Target, alpha-mannosidase from Mycobacterium tuberculosis (the chain shown may be one domain of it): MPFTLGAGAHLQADIALSIPAGAPPGPYPVRAQLRVVDTAVPAAWRQVVEDVCVVTVGADSDLEELVYLVDGPADIELAAGDRARLAVTIGSRAHAELALDAHSISPWGTWEWIGPPALGAVLPARGMAKLAFDVTPPAWLEPGQWWALVRVGCAGQLVYSPAVKVSVT
Binder, the starting nanobody, numbered sequentially along the chain: DVQLVESGGGLVQPGGSLRLSCAASESIIRRNNMAWYRQGPGEQRELVAVILLDGFALYADSVKGRFTISRDNAKNMVYLLMSNLRPEDTAVYYCNRRSTAPWGQGTQVTVSS

The predicted pose of the binder on its target:
């Protein structure tokens, strides 16, 4: 849907989600795409794609054949100004070492304190790797609850953790 | 109602062996991937080994080659055979299906001369 923003303006939009009948159980990333049609903007900046949340359908997702979630994450509770970890452990059945990349996913407006930036790591052959992102709510943050999860890319697969609750007191 | 019961811990000399056992009051073990965790004094609980439903096992680097995880789905049991034990293996050992599920009491393993 097209819109125009002036300097210093911002937009809030509601997007309706529909789950197709027969969709397999499991987590589904919701991806927003922003496309800028103003030709005065450099081409590299005319499209932004961001995973904005995960919707879980039914039972747990299908088992991964090669790379899979072994453990985590857990719900987080902390005071503003404190530090906690958003962590997962990923396992591999592969007979070779694999490179993996991971991103924390959390609501708009939390990116300064839930899990930026992305992480790279090595997933050992037939081994495990632990990945952790800092959760560091600033001391001035008012109490509230948010969601967060981890997306891991490895060996042509994407593995999503369940979403967890982040509670700041 | 559902509880995980760890057993088989004790005091052992360096280089010794122990076999830990994990039982459950329901079919939790034969229906889940299972793991052993340990927590040393003043440390956070850490993952030691994982066994998948089909018997595929994974190990933390610190225990590879020394520890063996196994399962007996017919008996609803998981085991951890620990060999060539070292003082740094001293910890309370826990089994669980994942770190976010309720924990049992654990079993103490102490390795000292």
């Amino acid at each position: 849907m097209p819109f125009t923003l002036g300097a210093g303006a911002h937009l809030q939009a509601d997007i309706a989600l529909s789950i197709p009948a027969g969709a397999p159980p499991g987590p589904y990333p919701v991806r927003a795409q922003l496309r800028v049609v103003d030709t005065a903007v450099p081409a590299a900046w005319r499209q932004v794609v961001e995973d904005v949340c995960v919707v879980t359908v039914g039972a747990d997702s299908d088992l991964e054949e090669l790379v899979y979630l072994v453990d985590g994450p857990a719900d987080i509770e902390l005071a503003a100004g404190d530090r906690a970890r958003l962590a997962v452990t990923i396992g591999s059945r592969a007979h070779a070492e694999l490179a993996l990349d991971a991103h924390s996913i959390s609501p708009w407006g939390t990116w300064e304190w839930i899990g930026p930036p992305a992480l790279g790591a090595v997933l050992p052959a037939r081994g495990m790797a632990k990945l952790a992102f800092d959760v560091t709510p600033p001391a001035w943050l008012e109490p509230g609850q948010w969601w967060a999860l981890v997306r891991v890319g490895c060996a042509g697969q994407l593995v999503y953790s369940p979403a967890v609750k982040v509670s700041v007191t | 109602d559902v509880q995980l019961v760890e057993s088989g811990g004790g005091l052992v000399q360096p280089g010794g062996s122990l076999r830990l056992s994990c039982a459950a009051s329901e079919s939790i073990i034969r229906r889940n991937n299972m793991a052993w965790y340990r927590q040393g004094p003043g440390e956070q609980r850490e993952l030691v080994a994982v066994i998948l439903l089909d018997g595929f096992a994974l190990y933390a680097d610190s225990v590879k080659g020394r520890f063996t995880i196994s399962r007996d789905n017919a008996k609803n049991m998981v085991y951890l055979l620990m060999s060539n034990l070292r003082p740094e293996d001293t910890a309370v050992y826990y089994c669980n299906r994942r770190s976010t599920a309720p924990w049992g009491q654990g079993t103490q393993v102490t390795v000292s001369s």
Structures and outcomes alike are computed, not measured: each reported effect rests on an interface score from a structure prediction model, and whether any of these designs really binds is unknown.

The first mutant carries S99R, in CDR3, and it scores level with the parent, so the starting design stays the parent. In the parent, Ser99 makes two hydrogen bonds to the target's Asp71, one from its backbone and one from its side chain. Arg99 replaces them with a salt bridge to Asp71 and also packs against Asp71 and Ala74. Nearby, the binder's Leu47 gains contacts with Asp71 and Thr89. A positive charge suits an aspartate, but the hydrogen bonds are given up to get it, which may be why the exchange comes out even.

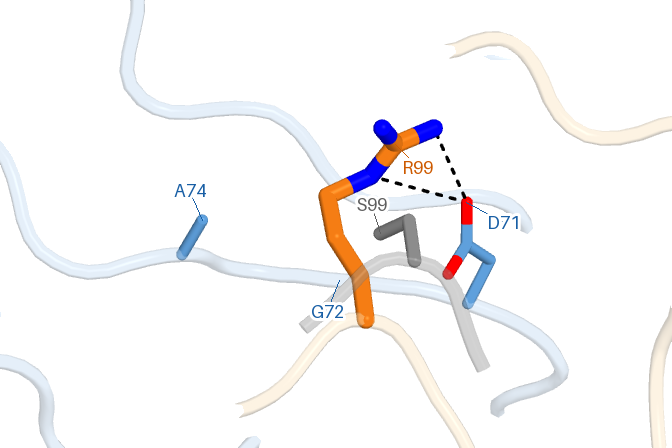
Close-up of S99R, with the old side chain gray, the new one orange and the target's Asp71, Gly72 and Ala74 blue. Dashes in these pictures mark polar contacts in a single prediction; the text goes by what most predictions agree on, which may be fewer bonds.

Next comes L58R, in CDR2. This mutant is predicted to bind worse, and the parent is kept. Leu58 lies against the target's Tyr68, Gly127 and Met128, a largely nonpolar setting. The model gives no reliable placement for Arg58, so its new contacts are unknown. A plausible reading is that a long, charged side chain is a poor replacement for a greasy one here.

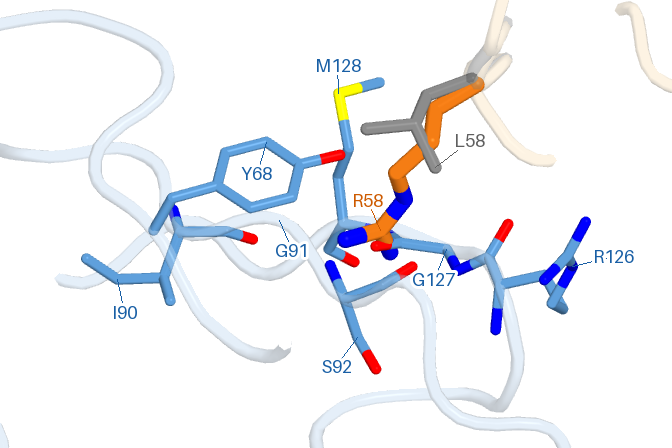
Close-up of L58R, laid onto the earlier design's pose, with the target's Tyr68, Ile90, Gly91, Ser92, Arg126, Gly127 and Met128.

The third mutant returns to CDR3 with S99G. It is a poorer predicted binder than the parent, which is unchanged. Glycine has no side chain, so the side-chain hydrogen bond from Ser99 to Asp71 cannot survive. The backbone hydrogen bond could in principle remain, but the pose around Gly99 is too uncertain to tell. The loss of that polar side chain probably contributes to the predicted loss.

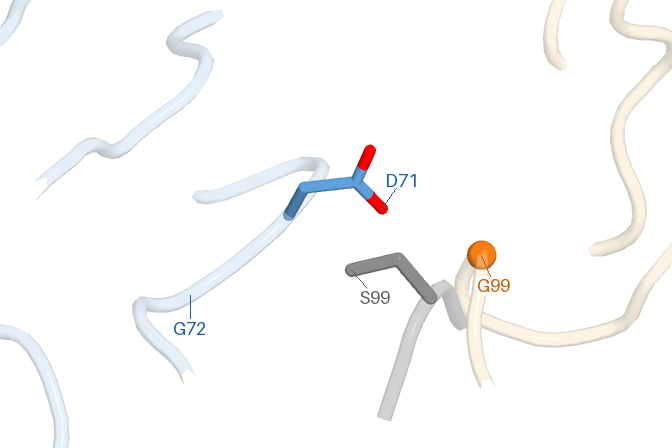
Close-up of S99G, with the target's Asp71 and Gly72.

Two CDR2 mutations now arrive together, D54N and L58I. The pair is predicted to weaken binding, so the parent stays. Asp54 forms a salt bridge with the target's Arg93. Asparagine is similar in size but uncharged, so it cannot keep that salt bridge. Leu58 to isoleucine is a subtler swap, one nonpolar side chain for another of the same size but different branching. Neither new residue is placed with confidence, and the pair cannot show which mutation costs more.

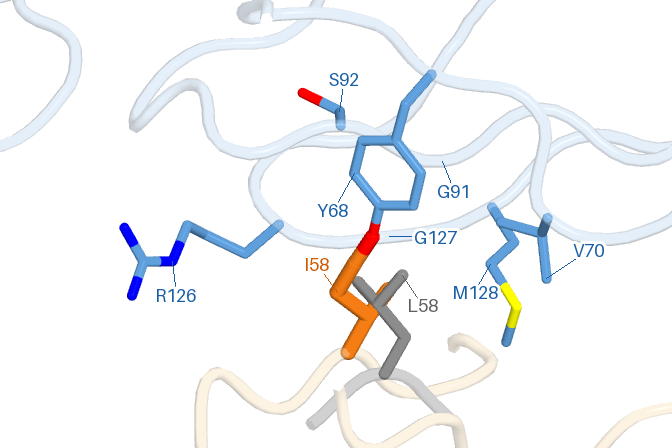
Close-up of L58I, from the mutant that also carries D54N, with the target's Tyr68, Val70, Gly91, Ser92, Arg126, Gly127 and Met128.

The next mutant combines N32Y, in CDR1, with L52T, in CDR2. It scores below the parent, which remains in place. Asn32 has no steady contact with the target, whereas Leu52 packs against Tyr68. Where Tyr32 and Thr52 settle is unclear. Threonine is smaller and more polar than leucine, so weaker packing on Tyr68 is a reasonable suspicion, but the added tyrosine could equally be at fault.

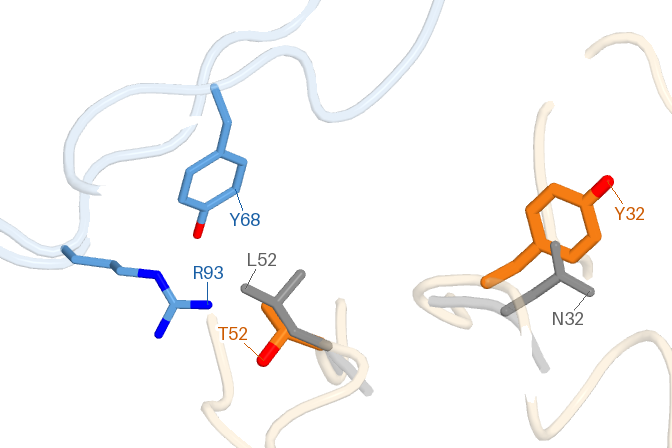
Close-up of N32Y and L52T, laid onto the earlier design's pose, with the target's Tyr68 and Arg93.

D54A and S99H are made together, one in CDR2 and one in CDR3. Their combined effect is a predicted loss, and the parent holds. Alanine has no charge, so the salt bridge from Asp54 to Arg93 must go. At position 99, histidine replaces the serine that hydrogen-bonds to Asp71, and the model does not settle on how it sits. The missing charge at position 54 likely matters, though the share owed to each mutation remains open.

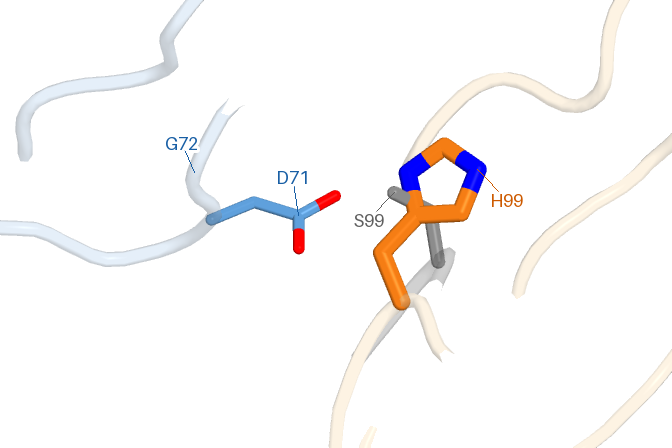
Close-up of S99H, from the mutant that also carries D54A, with the target's Asp71 and Gly72.

V50F is a single mutation in CDR2. It is predicted to strengthen binding, and this mutant becomes the parent. Val50 packs on the target's Val70, and Phe50 does the same, so the list of contacts alone does not explain the gain. The likeliest reason is size: phenylalanine offers a larger nonpolar surface to a nonpolar neighbour.

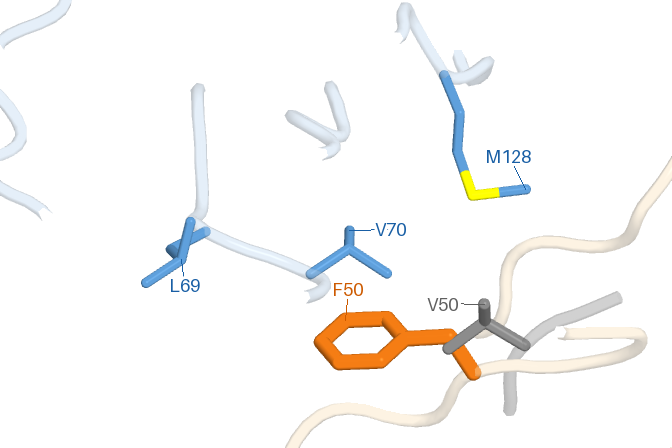
Close-up of V50F, with the target's Leu69, Val70 and Met128.

With Phe50 in place, L58I is tested by itself. It is a poorer predicted binder, so the parent keeps Leu58. In this parent, Leu58 packs on Gly91, Arg126, Gly127 and Met128. Ile58 touches Tyr68 and Met128 instead, and the binder's Tyr37 loses its packing on Asp71. Both side chains are nonpolar, so greasiness is not the whole requirement. Leucine's shape probably fits this spot better.

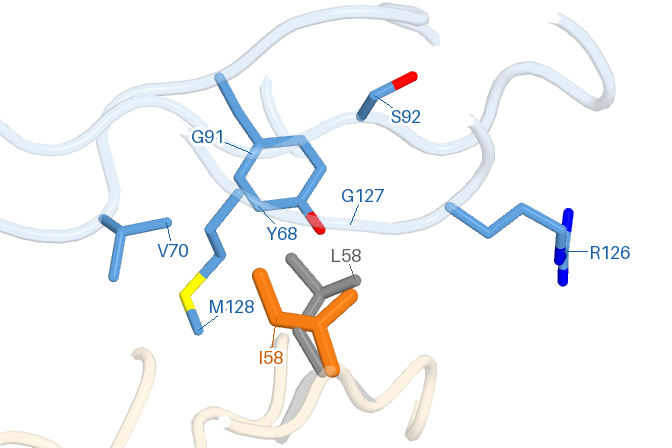
Close-up of L58I, with the target's Tyr68, Val70, Gly91, Ser92, Arg126, Gly127 and Met128.

F50T and F56Q replace two CDR2 phenylalanines at once. This mutant scores far below the parent, which is retained. Phe50 packs on Val70, while Phe56 packs on Arg93 and Arg126. Both replacements are polar and neither is confidently positioned. Losing two aromatic surfaces together is a likely cause of so large a predicted loss, but the mutations are not separated.

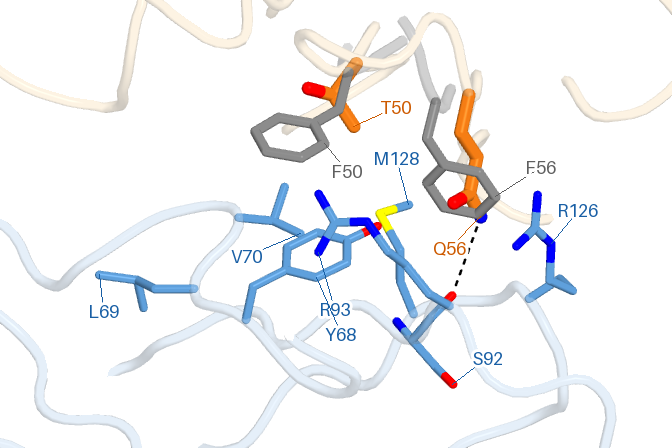
Close-up of F56Q and F50T, with the target's Tyr68, Leu69, Val70, Ser92, Arg93, Arg126 and Met128.

D54T now tests position 54 alone. The mutant is predicted to bind worse, and Asp54 stays in the parent. The salt bridge to Arg93 disappears, leaving only marginal contact between Thr54 and that arginine. Phe50, Phe56 and Leu58 all gain packing on Tyr68, yet Ser99 loses its side-chain hydrogen bond to Asp71 and Thr100 loses its packing on Ala74. The extra packing does not rescue the score. Loss of the negative charge facing Arg93 is the simplest explanation.

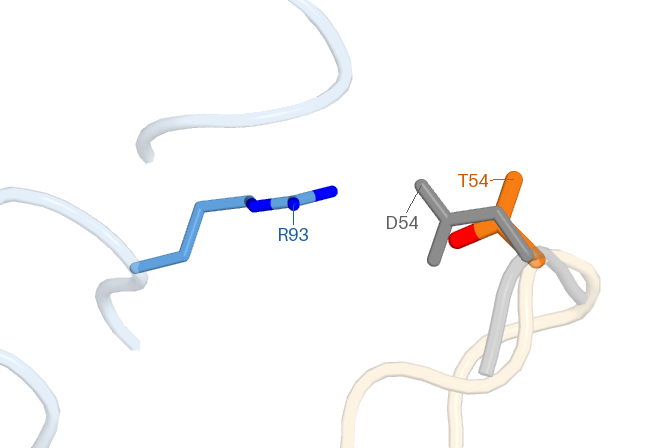
Close-up of D54T, with the target's Arg93.

L52G and F56E, both in CDR2, come next. Together they bring a large predicted loss, and the parent is not replaced. Gly52 has no side chain with which to pack on Tyr68 as Leu52 does. Glu56 puts a negative charge where Phe56 packs on Arg93 and Arg126. On paper, an acid near two arginines sounds attractive, so this is a useful caution: matching charges does not guarantee a better score. Neither new residue has a dependable pose, and the contacts cannot divide the blame.

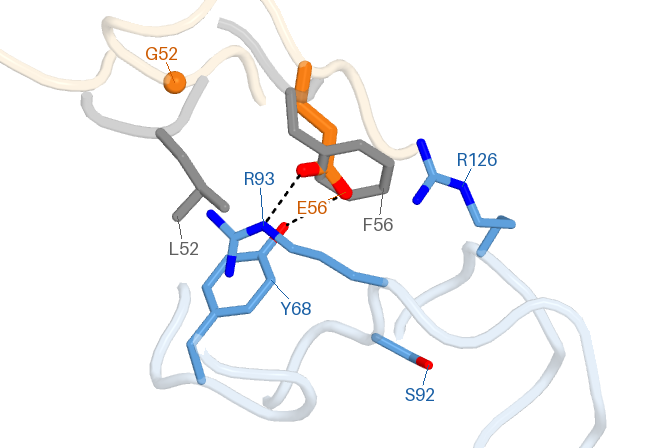
Close-up of F56E and L52G, with the target's Tyr68, Ser92, Arg93 and Arg126.

In CDR3, S99R returns, now accompanied by T100N. The double mutant is a better predicted binder and becomes the parent. Arg99 exchanges the serine's hydrogen bonds for a salt bridge to Asp71 and packing on Ala74. Thr100 had packed on Ala74; Asn100 makes only slight contact with Pro73, Ala74, Ala163 and Val164. The opposite charges of Arg99 and Asp71 probably help. However, S99R alone made no difference in the starting design, so the gain may depend on Asn100, on Phe50 already being present, or on both.

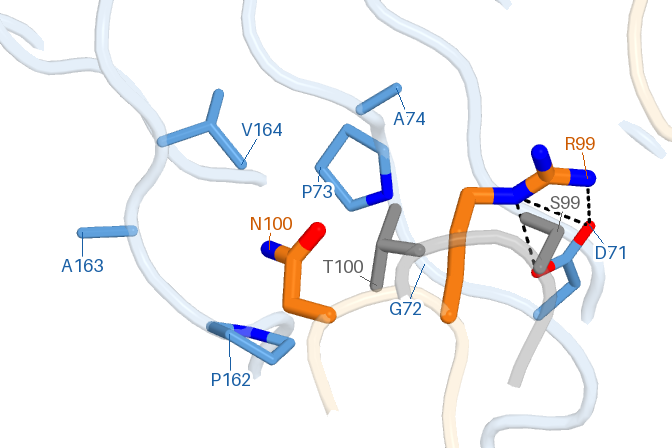
Close-up of S99R and T100N, with the target's Asp71, Gly72, Pro73, Ala74, Pro162, Ala163 and Val164.

F50V and R99S put the starting residues back at two positions while keeping Asn100. The mutant scores below the parent, which therefore keeps Phe50 and Arg99. Val50 still packs on Val70. Ser99 recovers its backbone and side-chain hydrogen bonds to Asp71 and adds a side-chain hydrogen bond to the backbone of Gly72. Asn100 gains packing on Ala74 and a hydrogen bond to the backbone of Asp75, while Leu47 trades Val70 for Thr89. More hydrogen bonds, then, but a predicted loss. The smaller residue at 50 and the missing charge at 99 may outweigh them, though the contacts do not prove it.

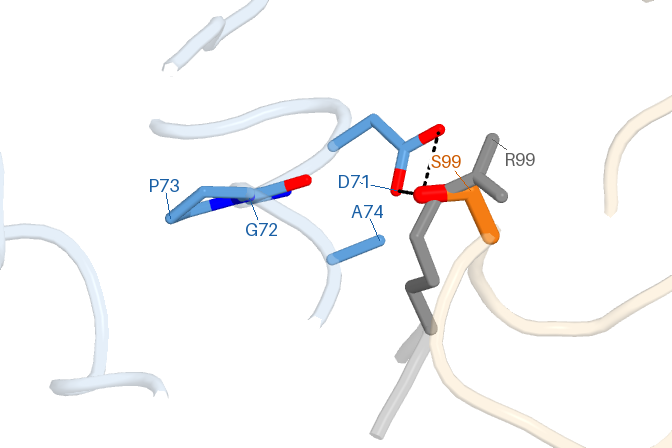
Close-up of R99S, from the mutant that also carries F50V, with the target's Asp71, Gly72, Pro73 and Ala74.

F56L in CDR2 is paired with R99Y in CDR3. Binding is predicted to be far weaker, and the parent is unchanged. Phe56 packs on Ser92, Arg93 and Arg126; leucine is nonpolar too, but smaller and not aromatic. Tyrosine is uncharged, so it cannot replace the salt bridge from Arg99 to Asp71. Both new side chains are uncertainly placed. The lost charge is a probable contributor, but its weight relative to F56L is unknown.

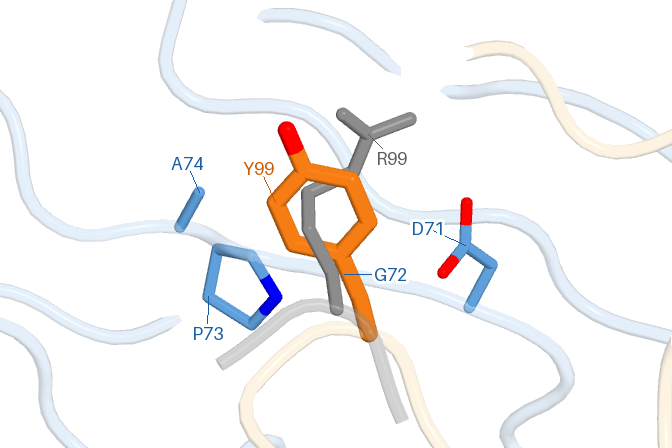
Close-up of R99Y, from the mutant that also carries F56L, with the target's Asp71, Gly72, Pro73 and Ala74.

L52A and L53V shorten two neighbouring CDR2 side chains. This mutant scores above the parent and takes its place. Leu52 packs on Tyr68 and Arg93; Ala52 keeps only Tyr68. Position 53 has no steady target contact before or after. Elsewhere, Leu47 gains packing on Asp71, Arg99 gains packing on Gly72, and Asn100 gains a hydrogen bond to Asp75. These new contacts may repay what the smaller residue gives up, but why the two mutations would bring them about is not evident.

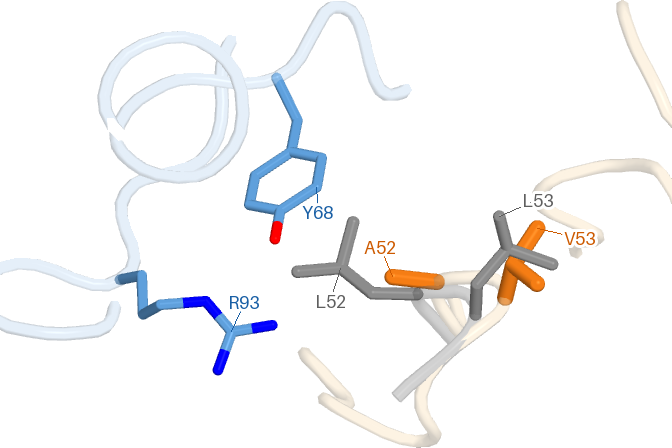
Close-up of L52A and L53V, with the target's Tyr68 and Arg93.

R31K, in CDR1, and Y59S, in CDR2, are tried together. The result is no real change, and the parent stays as it is. Residue 31 has no steady target contact as arginine or as lysine, and residue 59 only grazes Met128 as tyrosine or as serine. Arg99 loses its packing on Gly72. Little is at stake at either mutated position, which fits the flat outcome.

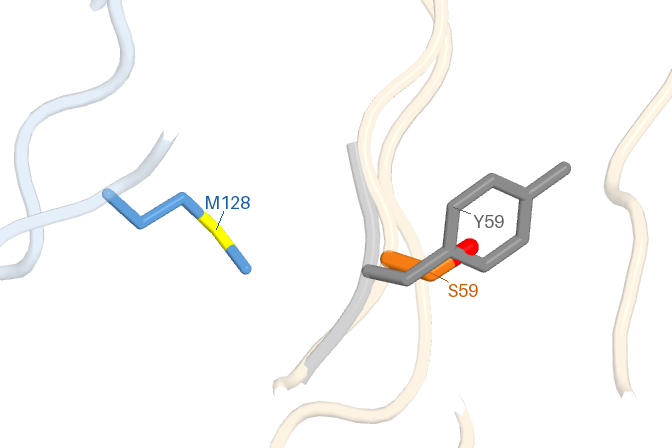
Close-up of Y59S, from the mutant that also carries R31K, with the target's Met128.

The best design overall is therefore the mutant that added L52A and L53V. It differs from the starting nanobody by V50F, L52A, L53V, S99R and T100N, and it is predicted to bind far better, with moderate confidence in the modelled interface.

Final design: DVQLVESGGGLVQPGGSLRLSCAASESIIRRNNMAWYRQGPGEQRELVAFIAVDGFALYADSVKGRFTISRDNAKNMVYLLMSNLRPEDTAVYYCNRRRNAPWGQGTQVTVSS

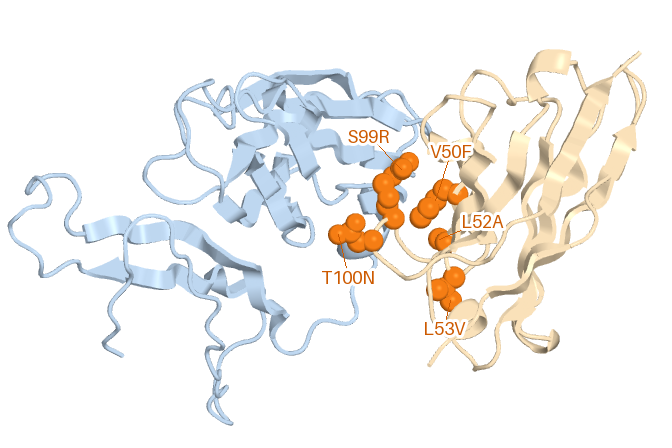
The whole final complex, with the target pale blue, the binder pale orange and the side chains that differ from the start shown as orange spheres.

What, then, does this target want from a binder? The predictions favor a nonpolar centre flanked by well-placed charges. At position 50, a large aromatic side chain facing Val70 is favored: V50F helps on its own, and both mutants that remove Phe50 score lower, though each carries a second mutation. At position 58, keep leucine near Gly127 and Met128; arginine and even isoleucine are each predicted to be worse when tested alone.

Position 54 calls for a negative charge to pair with Arg93. Threonine alone weakens predicted binding, and the asparagine and alanine mutants, each with a partner mutation, agree. The aspartate also sits near the target's Glu65, a like charge, but no replacement tried does better.

At position 99, the need is a side chain that can engage Asp71. Serine and arginine score alike in the starting design, glycine is worse, and arginine belongs to the best design alongside Asn100, which can hydrogen-bond to Asp75. Histidine and tyrosine appear only in losing pairs, so the case against them is less certain.

Phe56, packed beside Arg93 and Arg126, is best left alone: glutamine, glutamate and leucine all come with large predicted losses, always in company with another mutation. At position 52, a small nonpolar residue against Tyr68 is acceptable; alanine appears in a winning pair, threonine and glycine in losing ones, and none is isolated. Positions 31 and 59 seem to carry little of the interface.

Above all, the predictions advise against putting charge at position 58, removing it from position 54, or counting contacts as though each were worth the same.